The target was a DUF2188 domain-containing protein from Gammaproteobacteria.

Target sequence, possibly a single domain of the protein: MSPASTSPSLTPGEARTECVGYLALIWVGTRLPLKVLTSAAGHYIGTIDNEGPVSRESIEYFPSDEAATHALATGAWTQRLHP

Starting minibinder sequence: ENPKRYRITFKALDKNGNYYHLGPPAIATSVKEIKELIEEAFKLAKEKGAKGLEFKLINASEEELKEIEKYFKELYEKYLR

A model of the two together, with the target as the first chain:
């Protein structure tokens, strides 16, 4: 666990509880809701704004939209701590 | 002090003329790292048989963007010409 390696903001756990992207917040400075996103690398849990995807928050890639949606809903995914 | 933080995304062009996100967005802290991400994107795009590649870069200065665009064009000719 890496407490406060950046500016005062949410911890990874607090971000997860609020369903916002931890990396988007601390690295980009934007509070964005977690969503399932898709790329050629696979489905992942990330964040997106009006200019496009902002961050990948999950370490895992998921094989389908349904798998990623289930993981997001149940918390069965691992928060990336570094971009 | 926090390093400068760039954001880069890539879209590839498939054989049917549709763009798709090649991978998730990446956050970078240097132009060197951006160039590494660009070459990785070209390798993946070539592996996937993409007909084209584009990038979108946030938080780069005009001078940095010109340098990155030059490198991107060079790699485009190398990987996707």
């Amino acid at each position: 666990m890496s407490p406060a390696s950046t500016s005062p903001s949410l911890t990874p756990g607090e971000a997860r509880t609020e369903c916002v992207g931890y990396l988007a917040l601390i690295w980009v400075g934007t509070r964005l809701p977690l969503k399932v996103l898709t790329s050629a690398a696979g489905h992942y849990i990330g964040t997106i704004d009006n200019e496009g995807p902002v961050s990948r928050e999950s370490i895992e890639y998921f094989p389908s939209d349904e798998a990623a949606t289930h993981a997001l809903a149940t918390g069965a995914w691992t928060q990336r701590l570094h971009p | 002090e926090n390093p400068k933080r760039y954001r880069i995304t890539f879209k590839a062009l498939d054989k049917n003329g549709n763009y798709y996100h090649l991978g998730p967005p990446a956050i970078a802290t240097s132009v060197k790292e951006i160039k590494e991400l660009i070459e990785e994107a070209f390798k993946l795009a070539k592996e996937k048989g993409a007909k084209g590649l584009e990038f979108k870069l946030i938080n780069a200065s005009e001078e940095e963007l010109k340098e990155i665009e030059k490198y991107f064009k060079e790699l485009y000719e190398k990987y996707l010409r």

All structures and binding changes described here were predicted computationally, not measured in the lab.

## Variant 1: L22P

The binder's Leu22, in a loop, made a backbone-to-backbone hydrogen bond with the target's Ala40. In the prediction, L22P seemed to hurt binding. Pro22 only grazed target residues Ser39 to Ala41, and the binder's Arg5 lost its hydrogen bond to the target's Ile26 backbone. Proline has no backbone NH and restricts the chain, which may have disturbed the pairing.

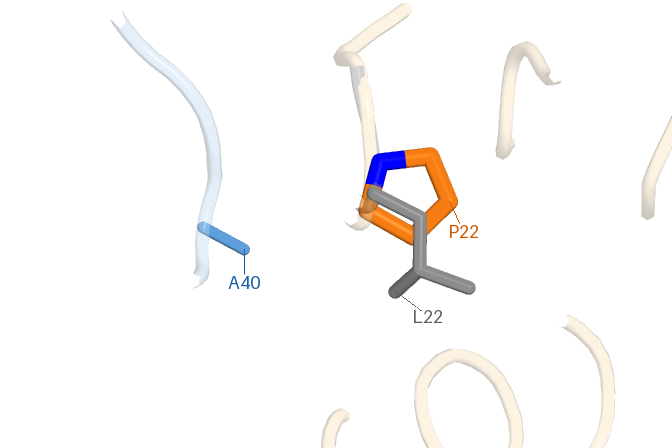
L22P beside the target's Ala40, with the old side chain in gray, the new one in orange and the target in blue. These views use one predicted model apiece and draw its polar contacts as dashes; the text goes by what most predictions agree on, which may be fewer bonds.

## Variant 2: R7H

Arg7, on the binder's first strand, formed salt bridges with the target's Asp49 and Glu51 and packed against Val54. Compared with the starting design, R7H showed a predicted loss of affinity. His7 still touched Val54 and hydrogen-bonded to its backbone, but the salt bridges vanished, as did the bond from the binder's Lys56 to the Glu51 backbone. Histidine, shorter and mostly uncharged, probably suited this acidic loop poorly.

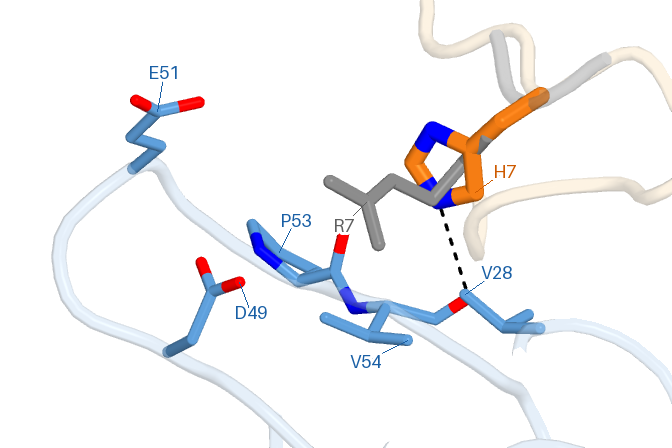
R7H with the target's Asp49, Glu51 and Val54.

## Variant 3: N2L+Y6N+H21Q

The binder's Asn2 and Tyr6 had no lasting target contact. His21, on its second strand, lay against the target's Ser39 and Pro53 and paired backbones with Ala40. This form was predicted to perform worse than the starting design. Gln21 kept Ser39 and Ala40 but lost Pro53, while Leu2 and Asn6 made no steady contact. The missing ring at 21 may have mattered, though the edits could not be separated.

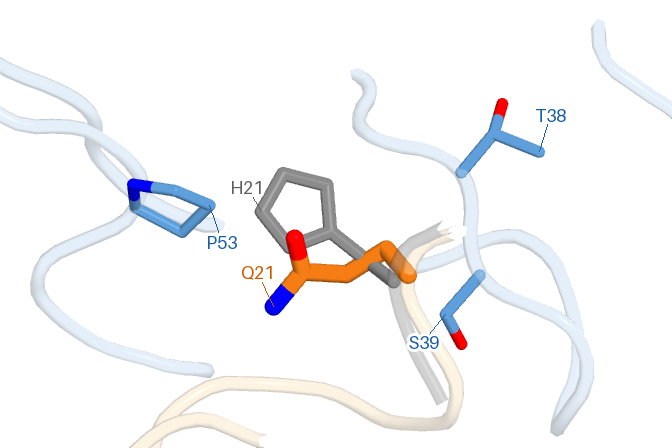
H21Q with the target's Thr38, Ser39 and Pro53.

## Variant 4: L22V

This edit returned to the binder's Leu22, the backbone partner of the target's Ala40. The computed verdict on L22V was unfavorable. Val22 hydrogen-bonded through its backbone to both Ala40 and Ala41, although the binder's Arg5 again lost its bond to the target's Ile26. The local contacts did not explain the decline.

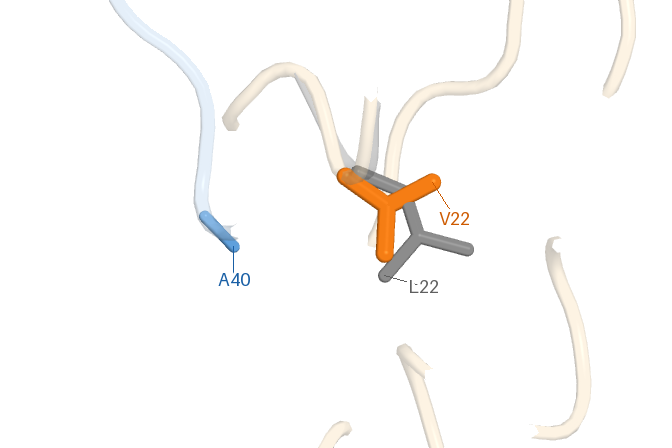
L22V beside the target's Ala40.

## Variant 5: P25N

Pro25, in a binder loop, nestled against the target's Tyr44, Pro53, Val54 and Ser55. Carrying P25N, the design was predicted to be a far weaker binder, and it could not be placed on the target with confidence. Proline probably both stiffened the loop and supplied a compact nonpolar surface, which a flexible, polar asparagine could not replace.

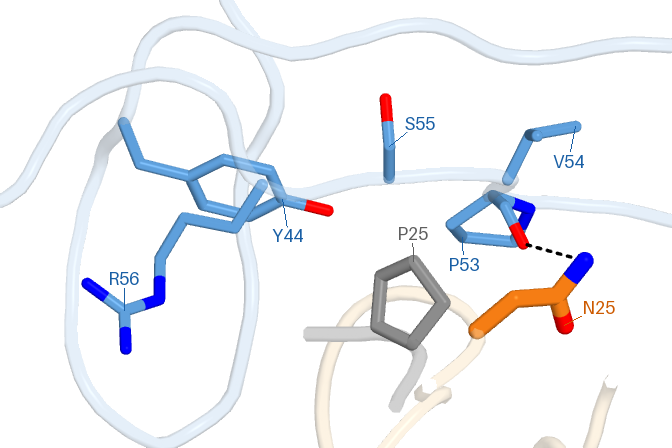
P25N with the target's Tyr44 and Pro53 through Arg56.

## Variant 6: R5T

Arg5, in a loop near the binder's N terminus, leaned on the target's Trp27 and hydrogen-bonded to the Ile26 backbone. In the prediction, R5T seemed to help binding, and it became the best design so far. Thr5 stayed against Trp27 and bonded to that residue's backbone instead. The binder's Arg7 gained packing on the target's Val28, and its Thr29 on Trp27. A shorter side chain may have let the binder settle closer to this target helix.

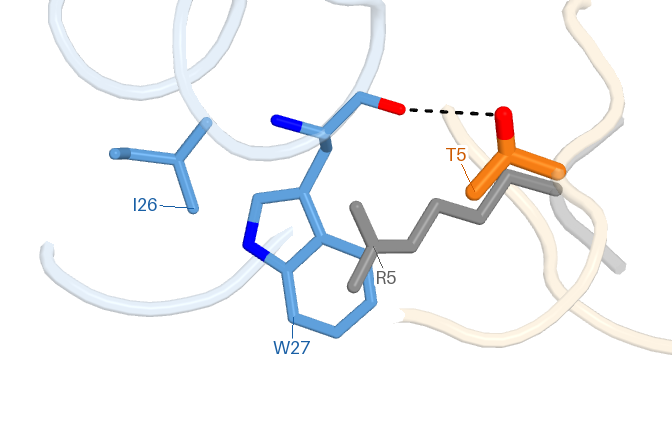
R5T with the target's Ile26 and Trp27.

## Variant 7: I27L

Ile27, on the binder's third strand, packed against the target's Trp27, Val28 and Pro83. Compared with the best design so far, I27L showed essentially no change in predicted affinity and was not kept. Leu27 held Val28 and Pro83 but not Trp27, while the binder's Arg7 traded its Val28 contact for a hydrogen bond to the target's Pro53 backbone. This nonpolar patch apparently accepted either isomer.

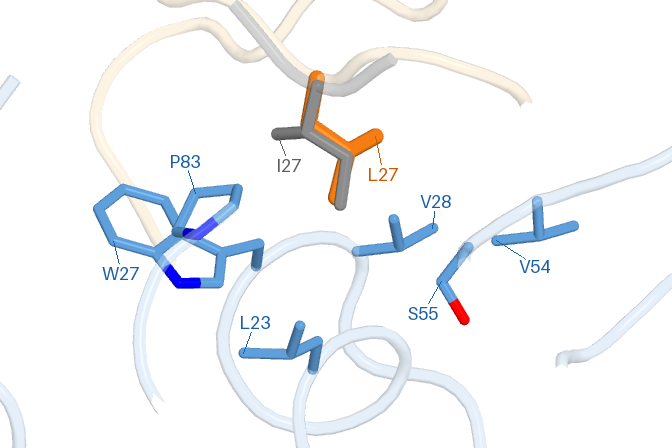
I27L with target residues including Trp27, Val28 and Pro83.

## Variant 8: Y20F+I27G+I58R

The binder's Tyr20 rested on the target's Ala40, Ile27 covered the Trp27 patch, and Ile58, on the fourth strand, barely reached Glu51. This form was predicted to perform worse than the best design so far. Phe20 kept Ala40, but Gly27 made no steady contact. Arg58 formed salt bridges with the target's Asp49 and Glu51 and bonded to the Gly52 backbone, while the binder's Arg7 lost Asp49 and Val28, and Thr29 lost Trp27. Lost packing or competition between the arginines could have been responsible.

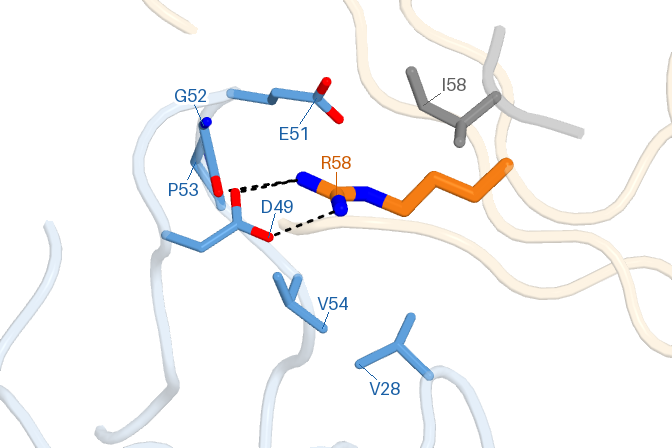
I58R with target residues including Asp49, Glu51 and Gly52.

## Variant 9: T5M

The binder's Thr5 touched the target's Trp27 and hydrogen-bonded to its backbone. The computed verdict on T5M was unfavorable. Met5 kept the packing without the hydrogen bond. The binder's Ile27 and Thr29 both came off Trp27, and Arg7 came off Val28. Like arginine, methionine may have been too long for a close fit.

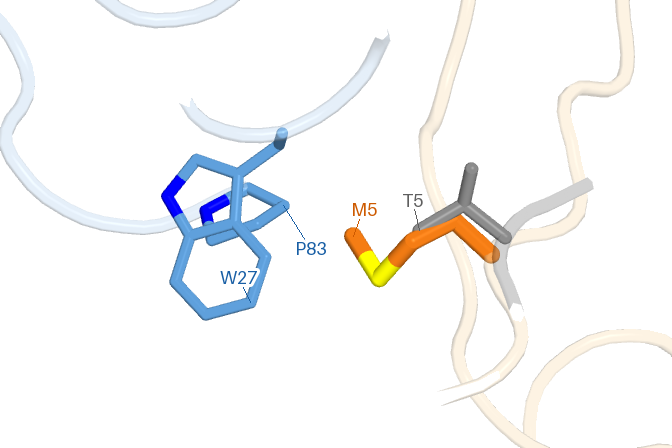
T5M with the target's Trp27 and Pro83.

## Variant 10: L22I+P24F+P25S

In the binder's loop, Leu22 now only brushed target residues Ser39 to Ala41. Pro24 packed against Tyr44, Arg56 and Tyr61, and Pro25 against Tyr44 and Pro53 through Ser55. With all three edits, the design was predicted to be a far weaker binder, and no reliable complex emerged. Removing both prolines probably loosened the loop, although no edit could be blamed individually.

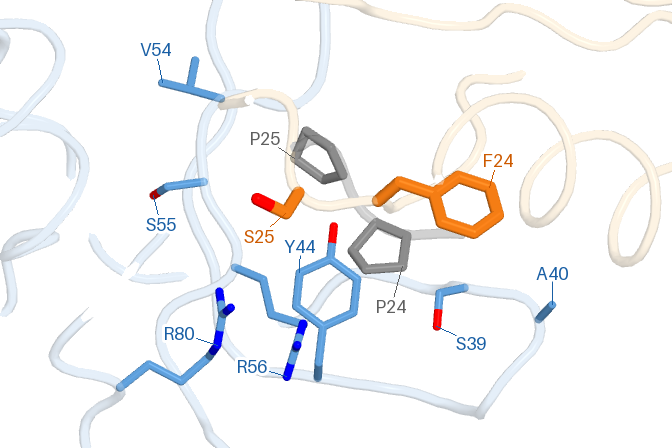
P24F and P25S with target residues including Tyr44, Val54, Ser55 and Arg56.

## Variant 11: T9I

Thr9, on the binder's first strand, made only a glancing contact with the target's Pro53. In the prediction, T9I seemed to help binding, and it joined R5T in the best design so far. Ile9 packed on the target's Gly52 and Pro53, and the binder's Arg7 gained hydrogen bonds to both their backbones while giving up Val28. Isoleucine retains threonine's strand-friendly branching, and its larger nonpolar surface probably filled a gap.

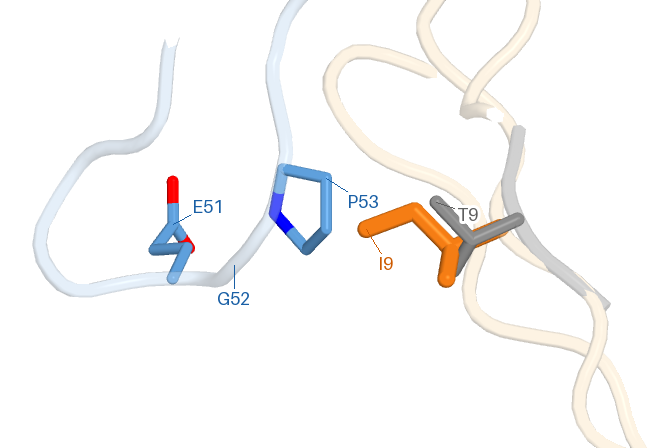
T9I with the target's Glu51, Gly52 and Pro53.

## Variant 12: I58F

The binder's Ile58 scarcely touched the target's Glu51. Compared with the best design so far, I58F left predicted affinity about the same and was set aside. Phe58 packed against Glu51, but the binder's Arg7 lost its salt bridge to that residue and its bond to the Gly52 backbone. The gain and losses may have cancelled.

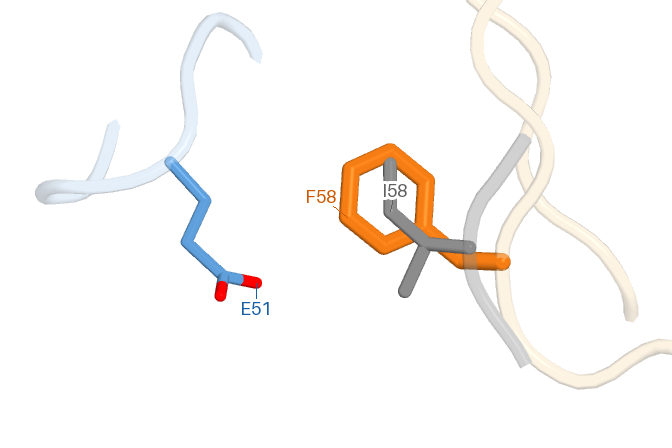
I58F beside the target's Glu51.

## Variant 13: T5R+L22P+I27L

The binder's Thr5 was bonded to the target's Trp27 backbone, Leu22 skimmed the Ala40 region, and Ile27 lay on Trp27, Val28 and Pro83. This form was predicted to perform far worse than the best design so far. Arg5 touched Trp27 and bonded to the Ile26 and Trp27 backbones, Pro22 paired with the Ala41 backbone, and Leu27 missed Val28. The salt bridge to the target's Glu51 passed from the binder's Arg7 to Lys56. Earlier single edits made Arg5 and Pro22 likelier causes than Leu27.

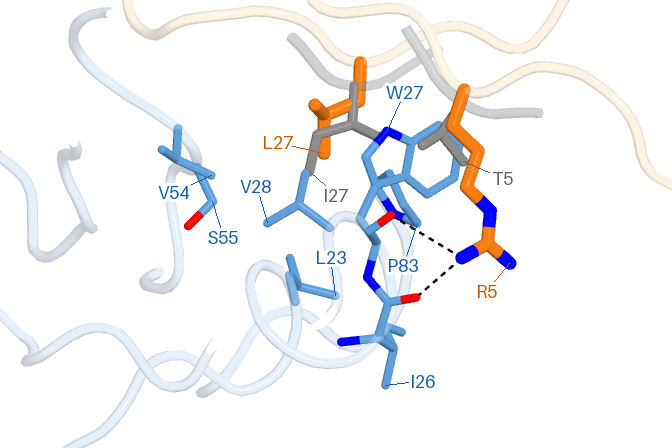
T5R and I27L with target residues including Ile26, Trp27, Val28 and Pro83.

## Variant 14: R7V+Y20I+P25Y

The binder's Arg7 engaged the target's Asp49 and Glu51 through Val54, Tyr20 rested on Ala40, and Pro25 sat against Tyr44 and Pro53 through Ser55. The computed verdict was strongly unfavorable, with no dependable binding arrangement. Replacing Arg7 or Pro25 alone had already been costly, so losing both was a plausible explanation. The contribution of Y20I remained unknown.

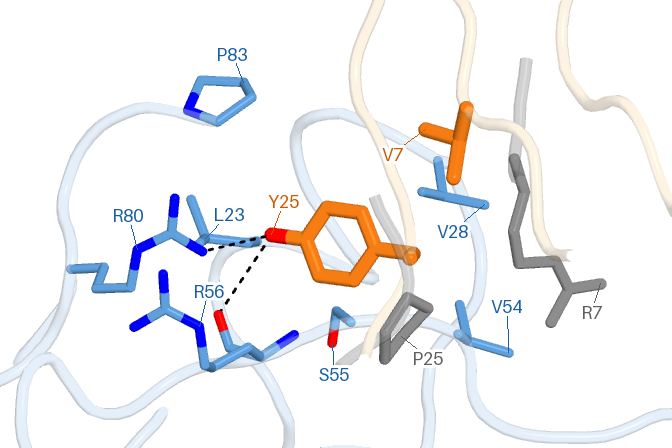
R7V and P25Y with target residues including Val28, Val54, Ser55 and Arg56.

## Variant 15: T5R

The binder's Thr5, packed and hydrogen-bonded at the target's Trp27, was reverted on its own. Carrying T5R, the design was predicted to be a weaker binder than the best design so far. Arg5 touched Trp27 without a hydrogen bond, and the binder's Ile27 slipped off the target's Val28 and Pro83. Again, a long side chain here appeared to disturb neighboring packing.

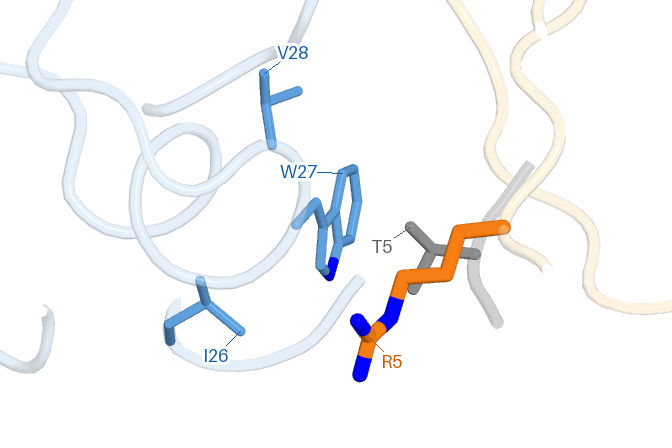
T5R with the target's Ile26, Trp27 and Val28.

## Variant 16: H21N

The binder's His21 spanned the target's Ser39 and Pro53 while pairing backbones with Ala40. In the prediction, H21N seemed to hurt binding badly. Like glutamine earlier, Asn21 kept Ser39 and Ala40 but lost Pro53. The binder's Arg7 also lost its bonds to the Gly52 and Pro53 backbones, and Ile9 left Gly52. A ring lying against Pro53 may have steadied this whole cluster.

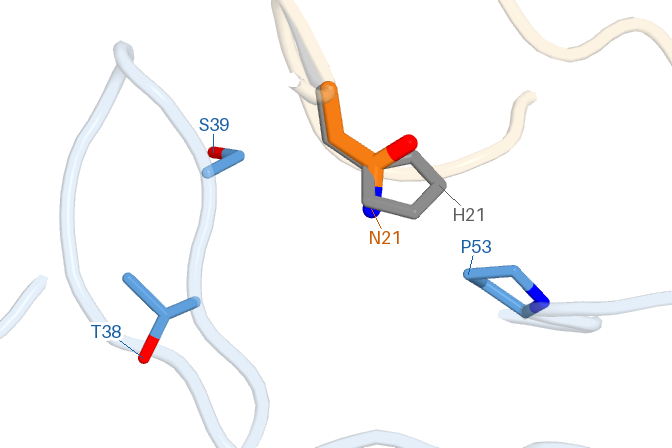
H21N with the target's Thr38, Ser39 and Pro53.

## Variant 17: H21Y+L22M+I27V

The binder's His21 contacted the target's Ser39, Ala40 and Pro53, Leu22 grazed the Ala40 region, and Ile27 covered Trp27, Val28 and Pro83. Compared with the best design so far, this variant showed a large predicted loss of affinity. Tyr21 lost Ser39, Met22 paired backbones with Ala40 and Ala41, and Val27 lost Val28. The binder's Arg7 gave up its salt bridges and touched Trp27, Lys56 bridged to Glu51, and Thr5 lost its hydrogen bond. These wider shifts may have mattered, but could not be traced to one edit.

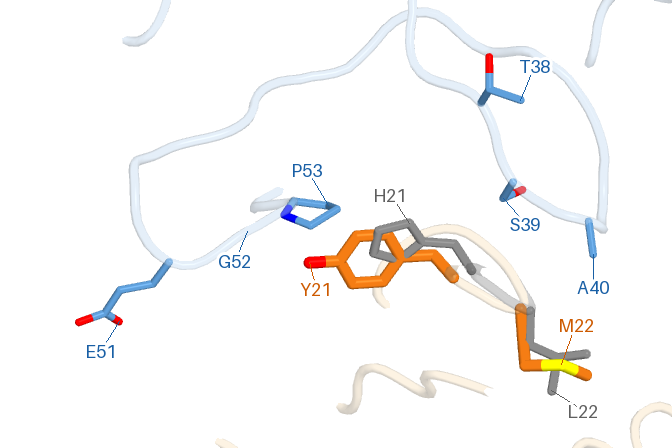
H21Y and L22M with target residues including Ser39, Ala40 and Pro53.

## Variant 18: H21Y+I27L+L37N

The binder's His21 again started against the target's Ser39, Ala40 and Pro53, and Ile27 against Trp27, Val28 and Pro83. Leu37, in the binder's first helix, had no lasting target contact. This form was predicted to perform better than the best design so far, and all three edits were kept.

Tyr21 preserved histidine's contacts, Leu27 held Val28 and Pro83, and Asn37 stayed out of the interface. The binder's Leu22 paired backbones with the target's Ala40 and Ala41, and Ile58 packed on Glu51. The larger ring at 21 may have helped, but neither H21Y nor L37N was tried alone, and Tyr21 had also featured in the previous variant's decline.

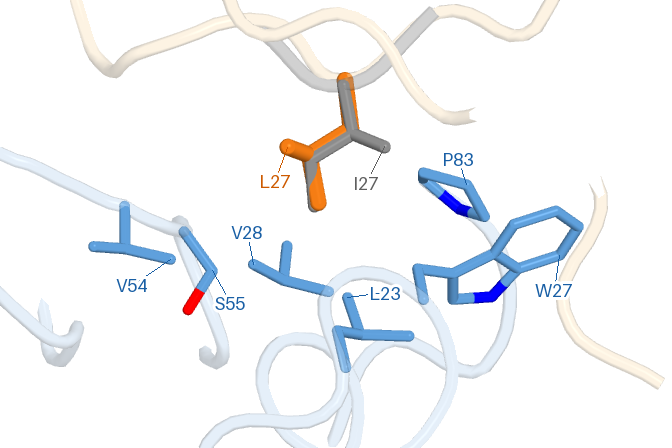
I27L with target residues including Trp27, Val28 and Pro83.

## The best design overall

The best design carried R5T+T9I+H21Y+I27L+L37N. It had a confidently modelled interface and was predicted to bind far better than the starting design.

Final sequence: ENPKTYRIIFKALDKNGNYYYLGPPALATSVKEIKENIEEAFKLAKEKGAKGLEFKLINASEEELKEIEKYFKELYEKYLR

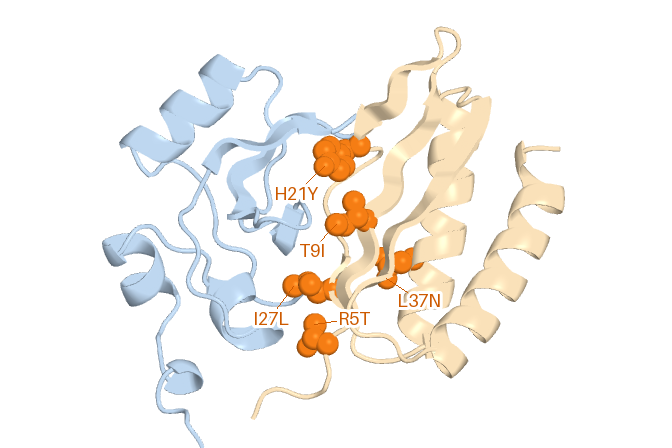
The final complex, with the target in pale blue, the binder in pale orange and side chains changed from the start as orange spheres.

## What the target wants

The predictions favored a binder that surrounded the target's stretch from Asp49 to Ser55. On the binder, that meant a long, positive arginine at 7 for Asp49 and Glu51, nonpolar isoleucine at 9 against Gly52 and Pro53, an aromatic ring at 21 reaching Pro53, and proline at 25 against Pro53 through Ser55. Pro24 covered the target's Tyr44, Arg56 and Tyr61, though it was never edited alone. Binder residues 21 and 22 paired backbones with the target's Ala40 region, with leucine preferred at 22. At the target's Trp27, Val28 and Pro83, the predictions favored short, polar threonine at binder position 5 and isoleucine or leucine at 27.

They disfavored long side chains at 5, an amide in place of the ring at 21, proline or valine at 22, and the replacements tried for Arg7 and Pro25. Extra contacts from position 58 brought no predicted gain in variants where Arg7 lost some of its own.